Client: The target is the Pseudomonas protease inhibitor Inh: MKKIIAALALSSTAAMAAPAPDVITRNLQAWAPLEVTLTNGTLQIITDENRVTDQIYQAVLGTGVCGSLWMNKGSWSGVKEVKVLNRHGRQGYVFEGGEADCVELGQLKGDASSAFILERTRWN

The starting design is a 77-residue minibinder: YFDYRNFENALRFFAYLYDMAERFVPGDRRVRRALERIAALLRRLEEGEDEDEVARELEAAFIELVRLFREALRRRQ

Backbone model:
């Protein structure tokens, strides 16, 4: 155990990717993402886009990620942020929120929906 | 997994997609047709007609709508 504890500390795999929640991955299939992973609360989506526009970002976040929660309450947790990135994993946007923010987003419409997302958005 | 037998949830998801389509890809005929198909299926679901069959059709229709929406967004890039 003592030697294993030291090895576990070195392999303290906070940086290792884990499979994304199934309902999110399934709901994202129509977007044909190249990769969907969850690491340390960061849900990373590599799209097949040369450039992620703000419309693509909002659509992937709303319909793909948050839509999975609206259709099945409590289906996932542990997401602190969502990265929606281009095919090279470099250009895109980061939503600084998770399940609770998705719940709130689902009750907004029009410009209020976009404002809510963009207020919580940073560039990657 | 989406539960397309739940009318309130399916209606919420539809309303969100309808709003996005009107704002981001207004006038796209394929997206509009896909939205109209979902609306018709939601009316059948609300009326209680063959929930399992309607749910399967709704799932397929939502997947198709998202695909068409993605294609329409890409054309506007």
């Amino acid at each position: 155990m003592k030697k294993i504890i030291a090895a576990l500390a070195l392999s303290s795999t906070a940086a290792m990717a884990a499979p994304a929640p199934d309902v999110i991955t399934r709901n994202l299939q129509a977007w044909a993402p190249l990769e969907v992973t969850l690491t340390n609360g960061t849900l990373q989506i590599i799209t097949d886009e040369n450039r992620v526009t703000d419309q693509i970002y909002q659509a992937v976040l709303g319909t793909g990620v948050c839509g999975s929660l609206w259709m099945n309450k409590g289906s996932w947790s542990g997401v602190k942020e969502v990265k929606v990135l281009n095919r090279h994993g470099r250009q895109g946007y980061v939503f600084e929120g998770g399940e609770a923010d998705c719940v709130e987003l689902g009750q907004l419409k029009g410009d209020a929906s976009s404002a809510f997302i963009l207020e919580r958005t940073r560039w990657n | 997994y989406f539960d397309y037998r739940n009318f309130e949830n399916a209606l919420r998801f539809f309303a969100y997609l309808y709003d996005m389509a009107e704002r981001f890809v207004p006038g796209d005929r394929r997206v509009r047709r896909a939205l109209e198909r979902i609306a018709a299926l939601l009316r059948r679901l609300e009326e209680g007609e063959d929930e399992d069959e309607v749910a399967r059709e709704l799932e397929a229709a939502f997947i198709e709508l998202v695909r068409l929406f993605r294609e329409a967004l890409r054309r506007r890039q």

Where do they meet?

Consultant: Binder helix 1 runs from target W70 and M71, past T63, to Q55, Q58 and G110. Binder helix 3 covers target A30 and W31 and forms salt bridges with target E49, while the binder's opening loop lies by target M71 and N72. All structures and binding outcomes here are computational estimates, not measurements. Each design is compared with the incumbent, the best so far.

Client: What does Y16->F/F24->Y in the binder do?

Consultant: That design is predicted to bind more weakly, so the start remains the incumbent. F16 keeps the tyrosine's contacts with target G62, T63, W70 and L105. Y24 still rests on target Q55, but hydrogen-bonds to Q58 instead of packing against it. Either the removed hydroxyl or the added one could be responsible.

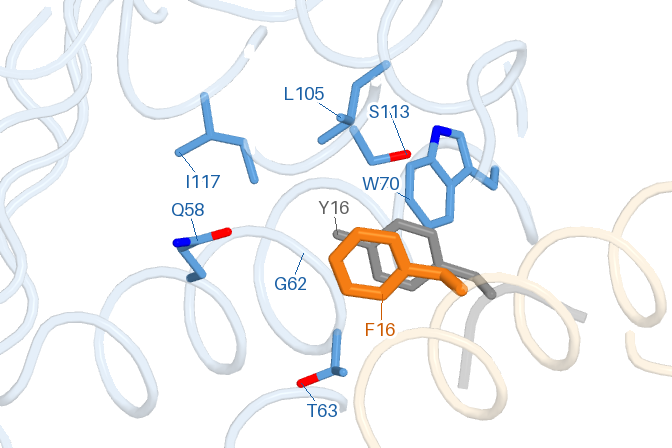
Y16->F near target T63, W70 and L105, with the old side chain gray, the new one orange and target residues blue. The close-ups each come from a single predicted structure, whose polar contacts are dashed; a bond that most other predictions lack is treated as absent in the text.

Client: And R74->W, in helix 3?

Consultant: Weaker binding is predicted. Tryptophan touches target E49 and hydrogen-bonds to it, but gives up the arginine's salt bridge. A positive charge probably suits that carboxylate better, and a new salt bridge between binder E59 and target R26 apparently does not compensate.

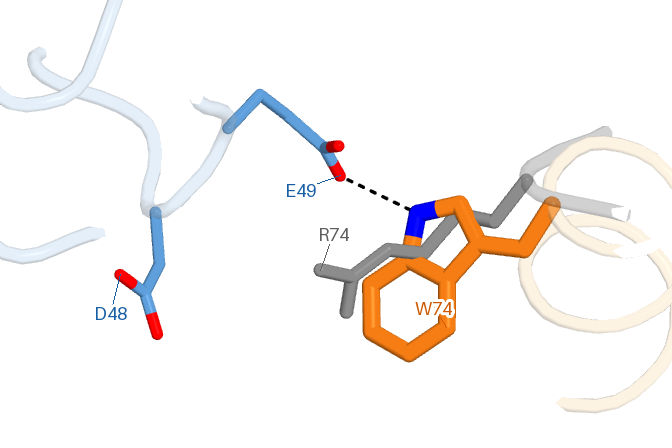
R74->W beside target D48 and E49.

Client: How about Y1->F/L17->R?

Consultant: Predicted binding is about the same, and neither replacement is kept. The binder's first residue loses its backbone hydrogen bond to target N72. R17 lies against target T63 as leucine does, plausibly using the hydrocarbon part of its side chain.

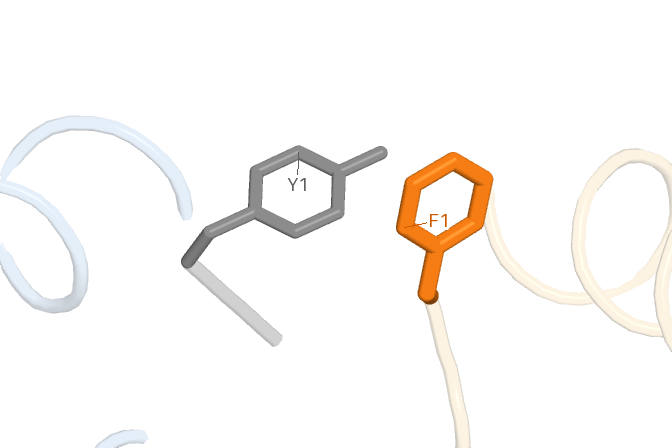
Y1->F, with the old binder laid onto the new pose and no target residue near enough to draw.

Client: What happens with F2->Y/A10->L?

Consultant: It is predicted to bind about as tightly as the incumbent, which stays. Y2 gains a hydrogen bond to target N27 but leaves G67 and S68. In helix 1, L10 reaches target M71, which alanine only grazes, while binder Y1 loses its bond to target N72. Gains and losses may cancel.

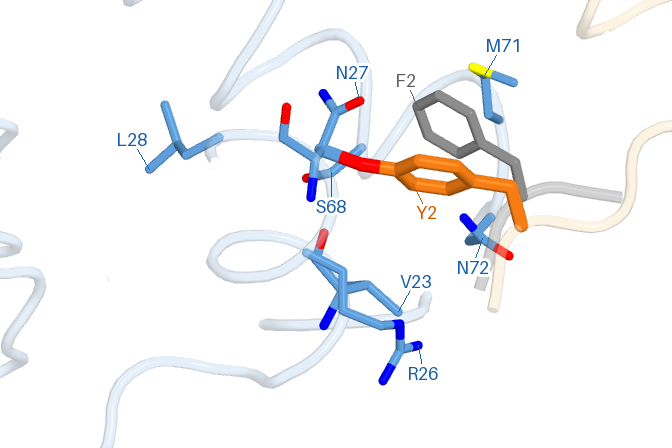
F2->Y among target N27, S68 and M71.

Client: And L73->F?

Consultant: The prediction is essentially unchanged, so leucine stays. Near the end of helix 3, the ring keeps target I56 and exchanges W31 for Q55, while binder F69 loses target A59. The extra bulk seems only to redistribute the packing.

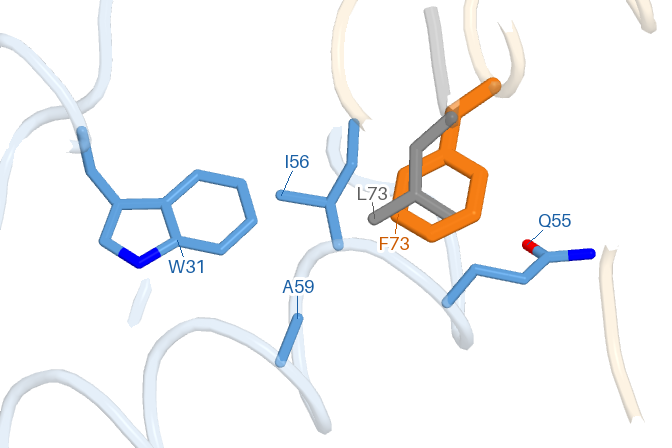
L73->F near target W31, Q55 and I56.

Client: What about R23->Q/F24->S, in helix 1?

Consultant: This pair is predicted to bind more weakly. Q23 bonds to the backbone of target G110 but lacks the arginine's bond to target S114. S24 touches only target Q55, and binder M20 also loses target Q58. Poorer coverage of Q58 is a plausible cost, though the two replacements cannot be separated.

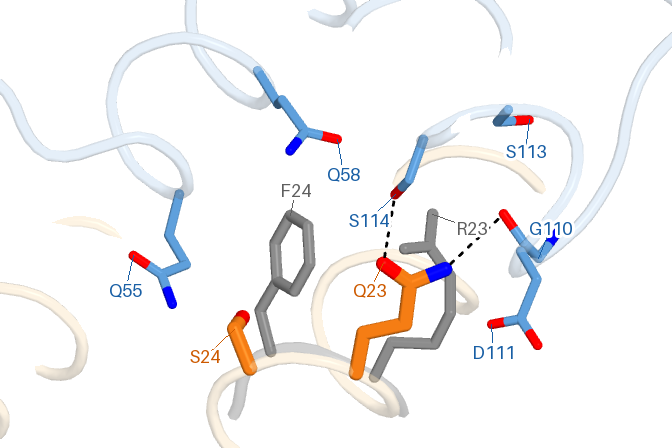
R23->Q/F24->S with target Q55, Q58, G110 and S114.

Client: What does F2->Q/F13->Y give?

Consultant: It is predicted to bind more tightly and becomes the incumbent. Y13, in helix 1, preserves the ring's packing against target T63, G67, W70 and M71 and adds a hydrogen bond to the T63 backbone. Q2 has no lasting contact, giving up those of F2. A hydroxyl anchoring an already seated ring is an attractive explanation, but neither replacement is assessed alone. Both carry forward.

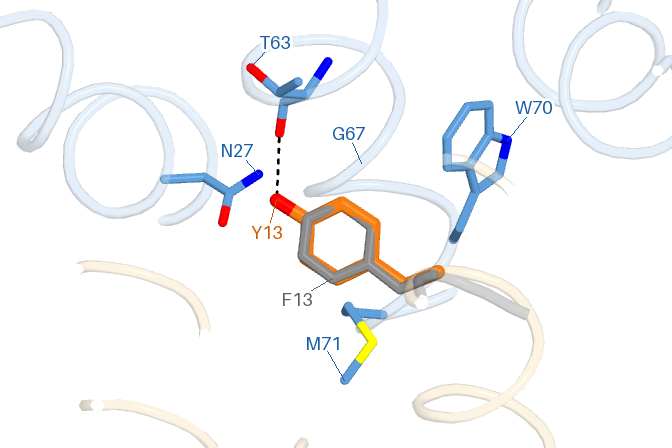
F13->Y among target T63, G67, W70 and M71.

Client: And Y4->F, in the opening loop?

Consultant: The design is expected to bind more weakly. Both rings lie against target M71, so the local contacts do not explain the hydroxyl's value. Elsewhere, binder Y16 loses a hydrogen bond to target S113, and binder I63 leaves target Q29.

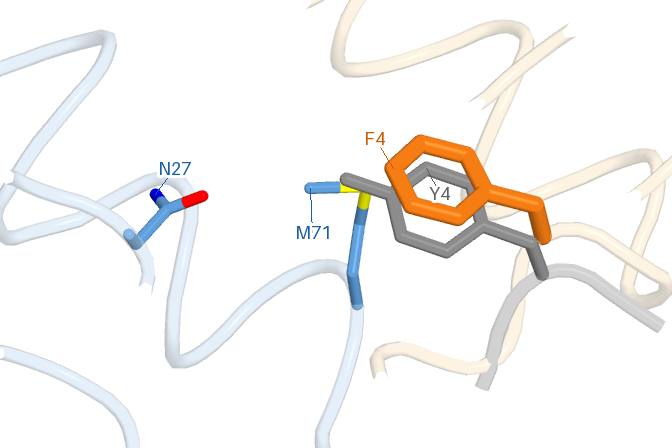
Y4->F beside target N27 and M71.

Client: How does F24->T fare?

Consultant: Predicted binding weakens. Threonine keeps target Q55 but loses Q58, and the neighboring binder R23 loses its bond to target S114. This single replacement suggests that a short side chain cannot stand in for a ring spanning both glutamines.

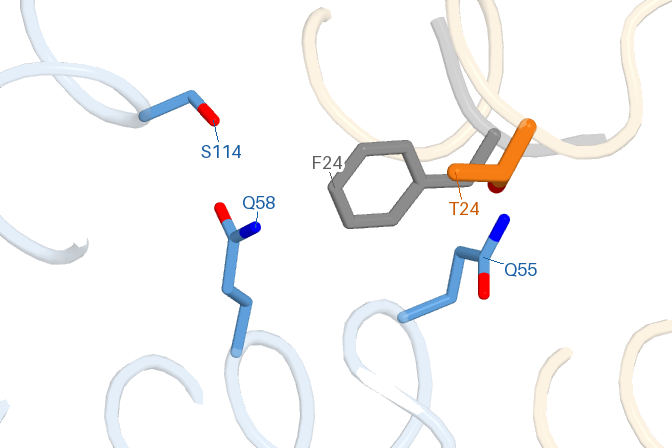
F24->T with target Q55, Q58 and S114.

Client: What about D3->P?

Consultant: Tighter binding is predicted, making this the new incumbent. Aspartate both touches and hydrogen-bonds to target N72, whereas proline only touches it, so the contacts do not account for the gain. Proline restricts the backbone and may hold the opening loop in a useful shape.

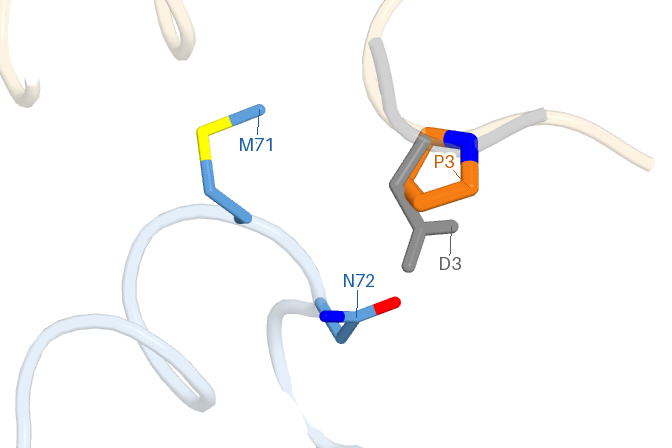
D3->P beside target M71 and N72.

Client: And Y16->L/R23->L?

Consultant: Binding is predicted to stay about level, so the incumbent holds. L16 keeps target G62 and W70 and trades L105 for T63, while L23 moves from target G110 to D111. The hydrogen bonds to target S113 and S114 both go. New packing of binder N9 and R12 against target W70 may compensate, as may binder R12 no longer sitting near the like-charged target K73.

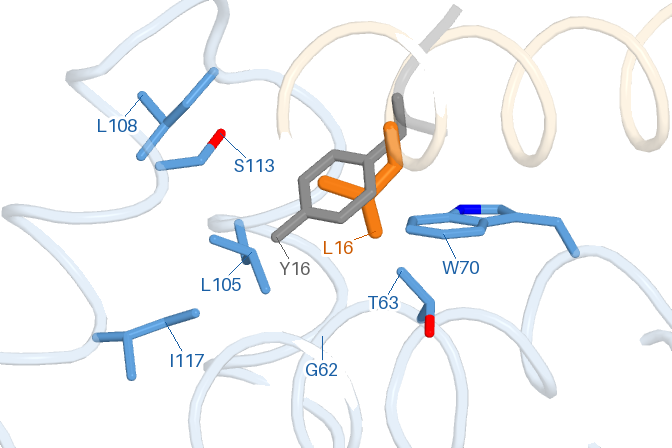
Y16->L among target G62, T63, W70 and L105.

Client: What comes of Y4->V?

Consultant: It is predicted to bind far more weakly. Valine still touches target M71, but binder P3 comes away from target N72. A small, branched side chain may support the loop less well than a broad ring.

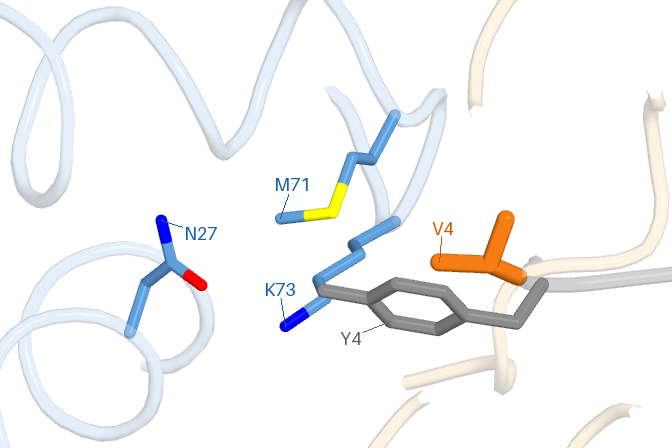
Y4->V near target N27, M71 and K73.

Client: And Y4->L?

Consultant: Much weaker binding is predicted here too. Leucine also keeps the contact with target M71, so hydrophobic contact alone seems insufficient. Aromatic rings pair well with methionine sulfur, which could explain why phenylalanine costs less than valine or leucine, though not why tyrosine does best.

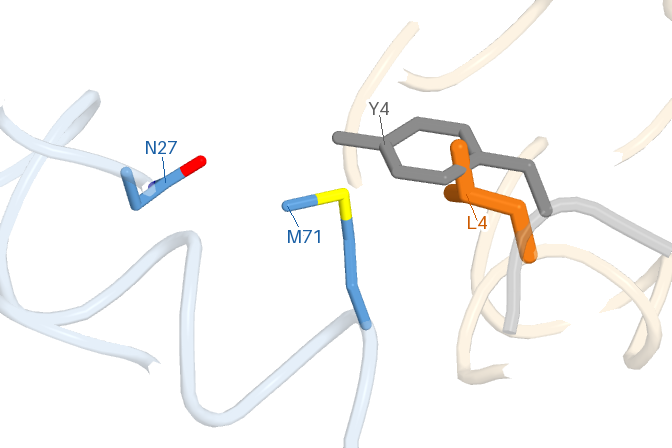
Y4->L beside target N27 and M71.

Client: What does F24->K do?

Consultant: This design is expected to bind far more weakly. Lysine leaves target Q55 and Q58 and only brushes D48. The binder shifts on the target, and its R70 loses the salt bridge with target E49. I infer that the phenylalanine helps seat the whole binder in a way a flexible, charged chain cannot.

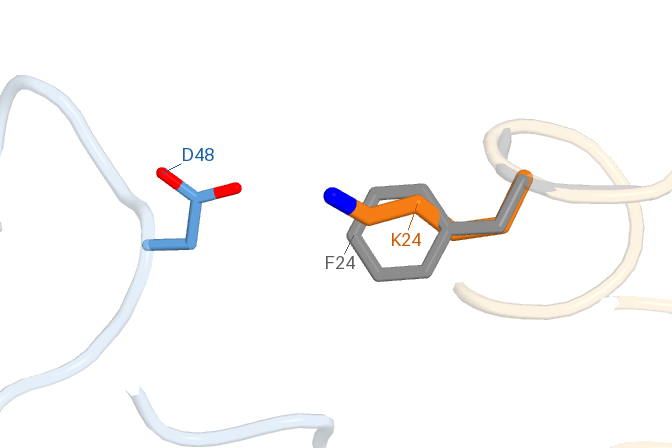
F24->K near target D48, with the old binder laid onto the new pose.

Client: How about P3->W?

Consultant: The prediction is weaker binding, so proline stays. Tryptophan reaches target V23, R26 and M71 as well as N72, while binder Y16 loses its bond to target S113. Like aspartate, it makes more interactions than proline yet fares worse, which fits the idea that loop shape matters most here.

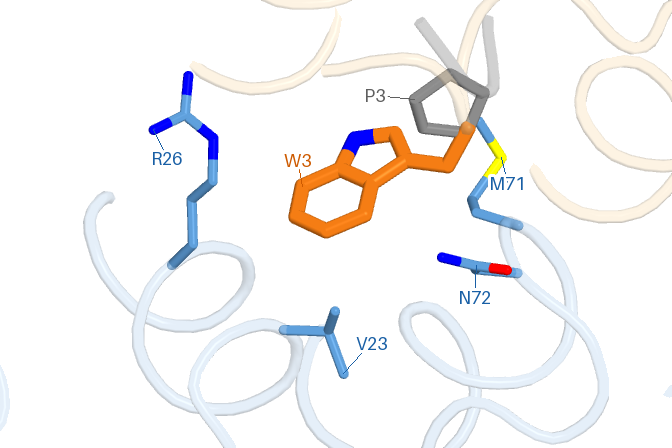
P3->W among target V23, R26, M71 and N72.

Client: And R12->L/I63->H?

Consultant: The pair is predicted to bind more tightly, and both join the incumbent. In helix 1, L12 removes a positive charge close to target K73 and lies against target W70. In helix 3, H63 keeps target Q29, adds A30 and hydrogen-bonds to its backbone. Binder N9 also gains a bond to the backbone of target W70. Relief of repulsion, new packing and new bonds could all contribute, so neither replacement gets sole credit.

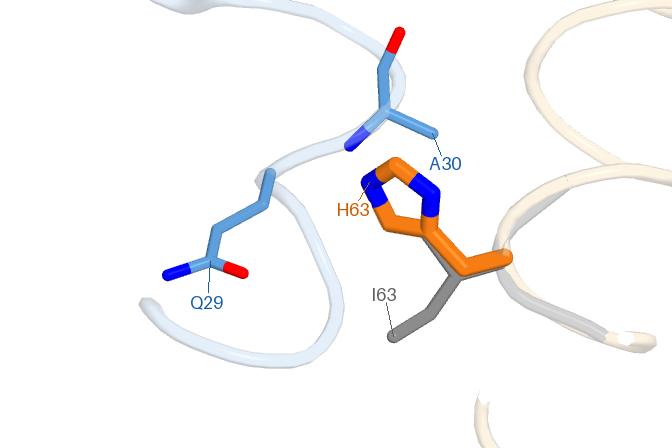
I63->H beside target Q29 and A30.

Client: What about R5->L, in the opening loop?

Consultant: It is predicted to bind more weakly. Arginine has no stable target contact, and leucine gains one with target M71. However, binder P3 leaves target N72, and hydrogen bonds from binder N9 to target K73 and from binder Y13 to target N27 disappear. Drawing this position toward the target may disturb its neighbors.

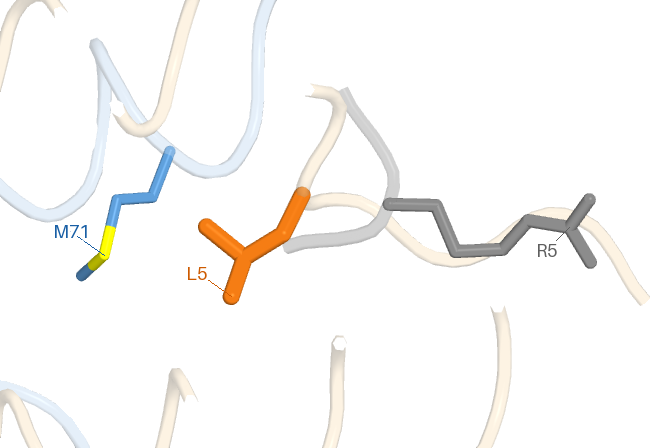
R5->L near target M71, with the old binder laid onto the new pose.

Client: What happens with L12->H/E59->Y?

Consultant: Weaker binding is expected. H12 keeps target W70 and adds a bond to the backbone of target G106. Binder position 59 stays marginal, skimming target Q29 instead of R26. Meanwhile binder H63 loses target A30, and binder N9 loses its bond to target W70. Those losses may outweigh the gains, and either replacement could cause them.

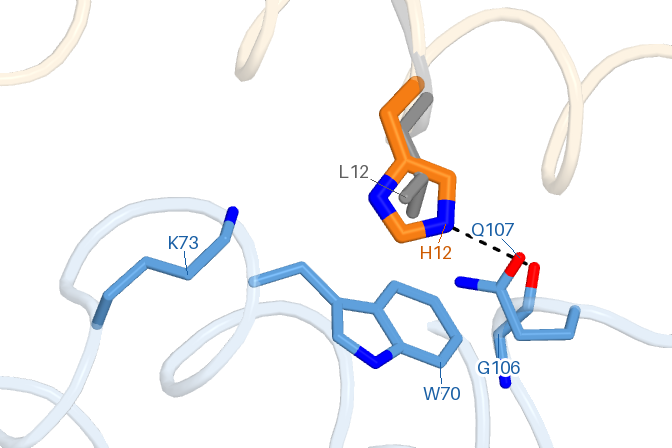
L12->H with target W70, K73 and G106.

Client: And L12->H/F24->H?

Consultant: That design is predicted to bind far more weakly, and the incumbent stands. H12 again bonds to target G106, while H24 touches target Q55 but loses Q58. Binder Y13 and Y16 lose their bonds to target N27 and S113. A cost from the smaller, more polar ring would fit the other replacements of F24, although it is not isolated here.

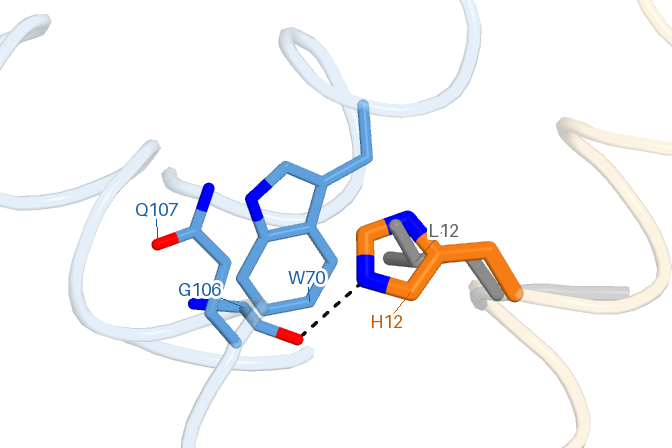
L12->H with target W70, G106 and Q107.

Client: Which design is best overall?

Consultant: The one carrying F2->Q/D3->P/R12->L/F13->Y/I63->H. It is predicted to bind far more tightly than the start, with a confidently modelled interface.

Its sequence is: YQPYRNFENALLYFAYLYDMAERFVPGDRRVRRALERIAALLRRLEEGEDEDEVARELEAAFHELVRLFREALRRRQ

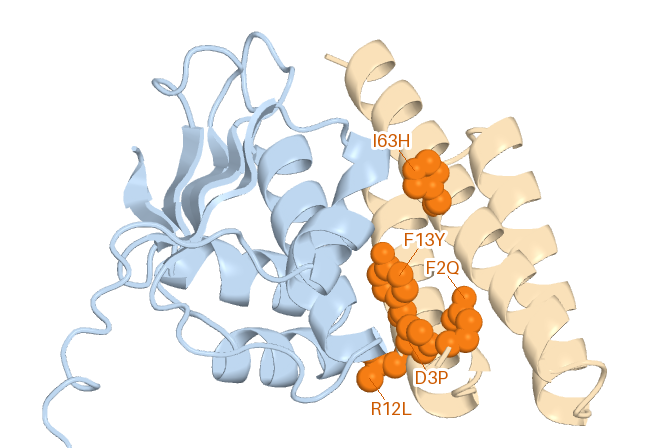
The final complex, with the target pale blue, the binder pale orange and side chains that differ from the start as orange spheres.

Client: So what does this target want from a binder?

Consultant: The predictions favor aromatic side chains at three binder positions: tyrosine at 4 against target M71, tyrosine at 13 among target T63, G67, W70 and M71, and phenylalanine at 24 across target Q55 and Q58. They also favor proline at binder position 3, and leucine at 12 against target W70 together with histidine at 63 by target A30. The support for binder L12, Y13 and H63 comes only from paired replacements. In helix 3, binder R70 and R74 supply positive charge for target E49.

Binder position 73 tolerates phenylalanine, and 16 and 23 jointly tolerate leucine. The predictions disfavor aliphatic residues at 4, small, polar or charged residues at 24, leucine at 5, and trading the salt bridge at 74 for bulk. Added contacts alone are a poor guide, especially when they come at the expense of existing ones.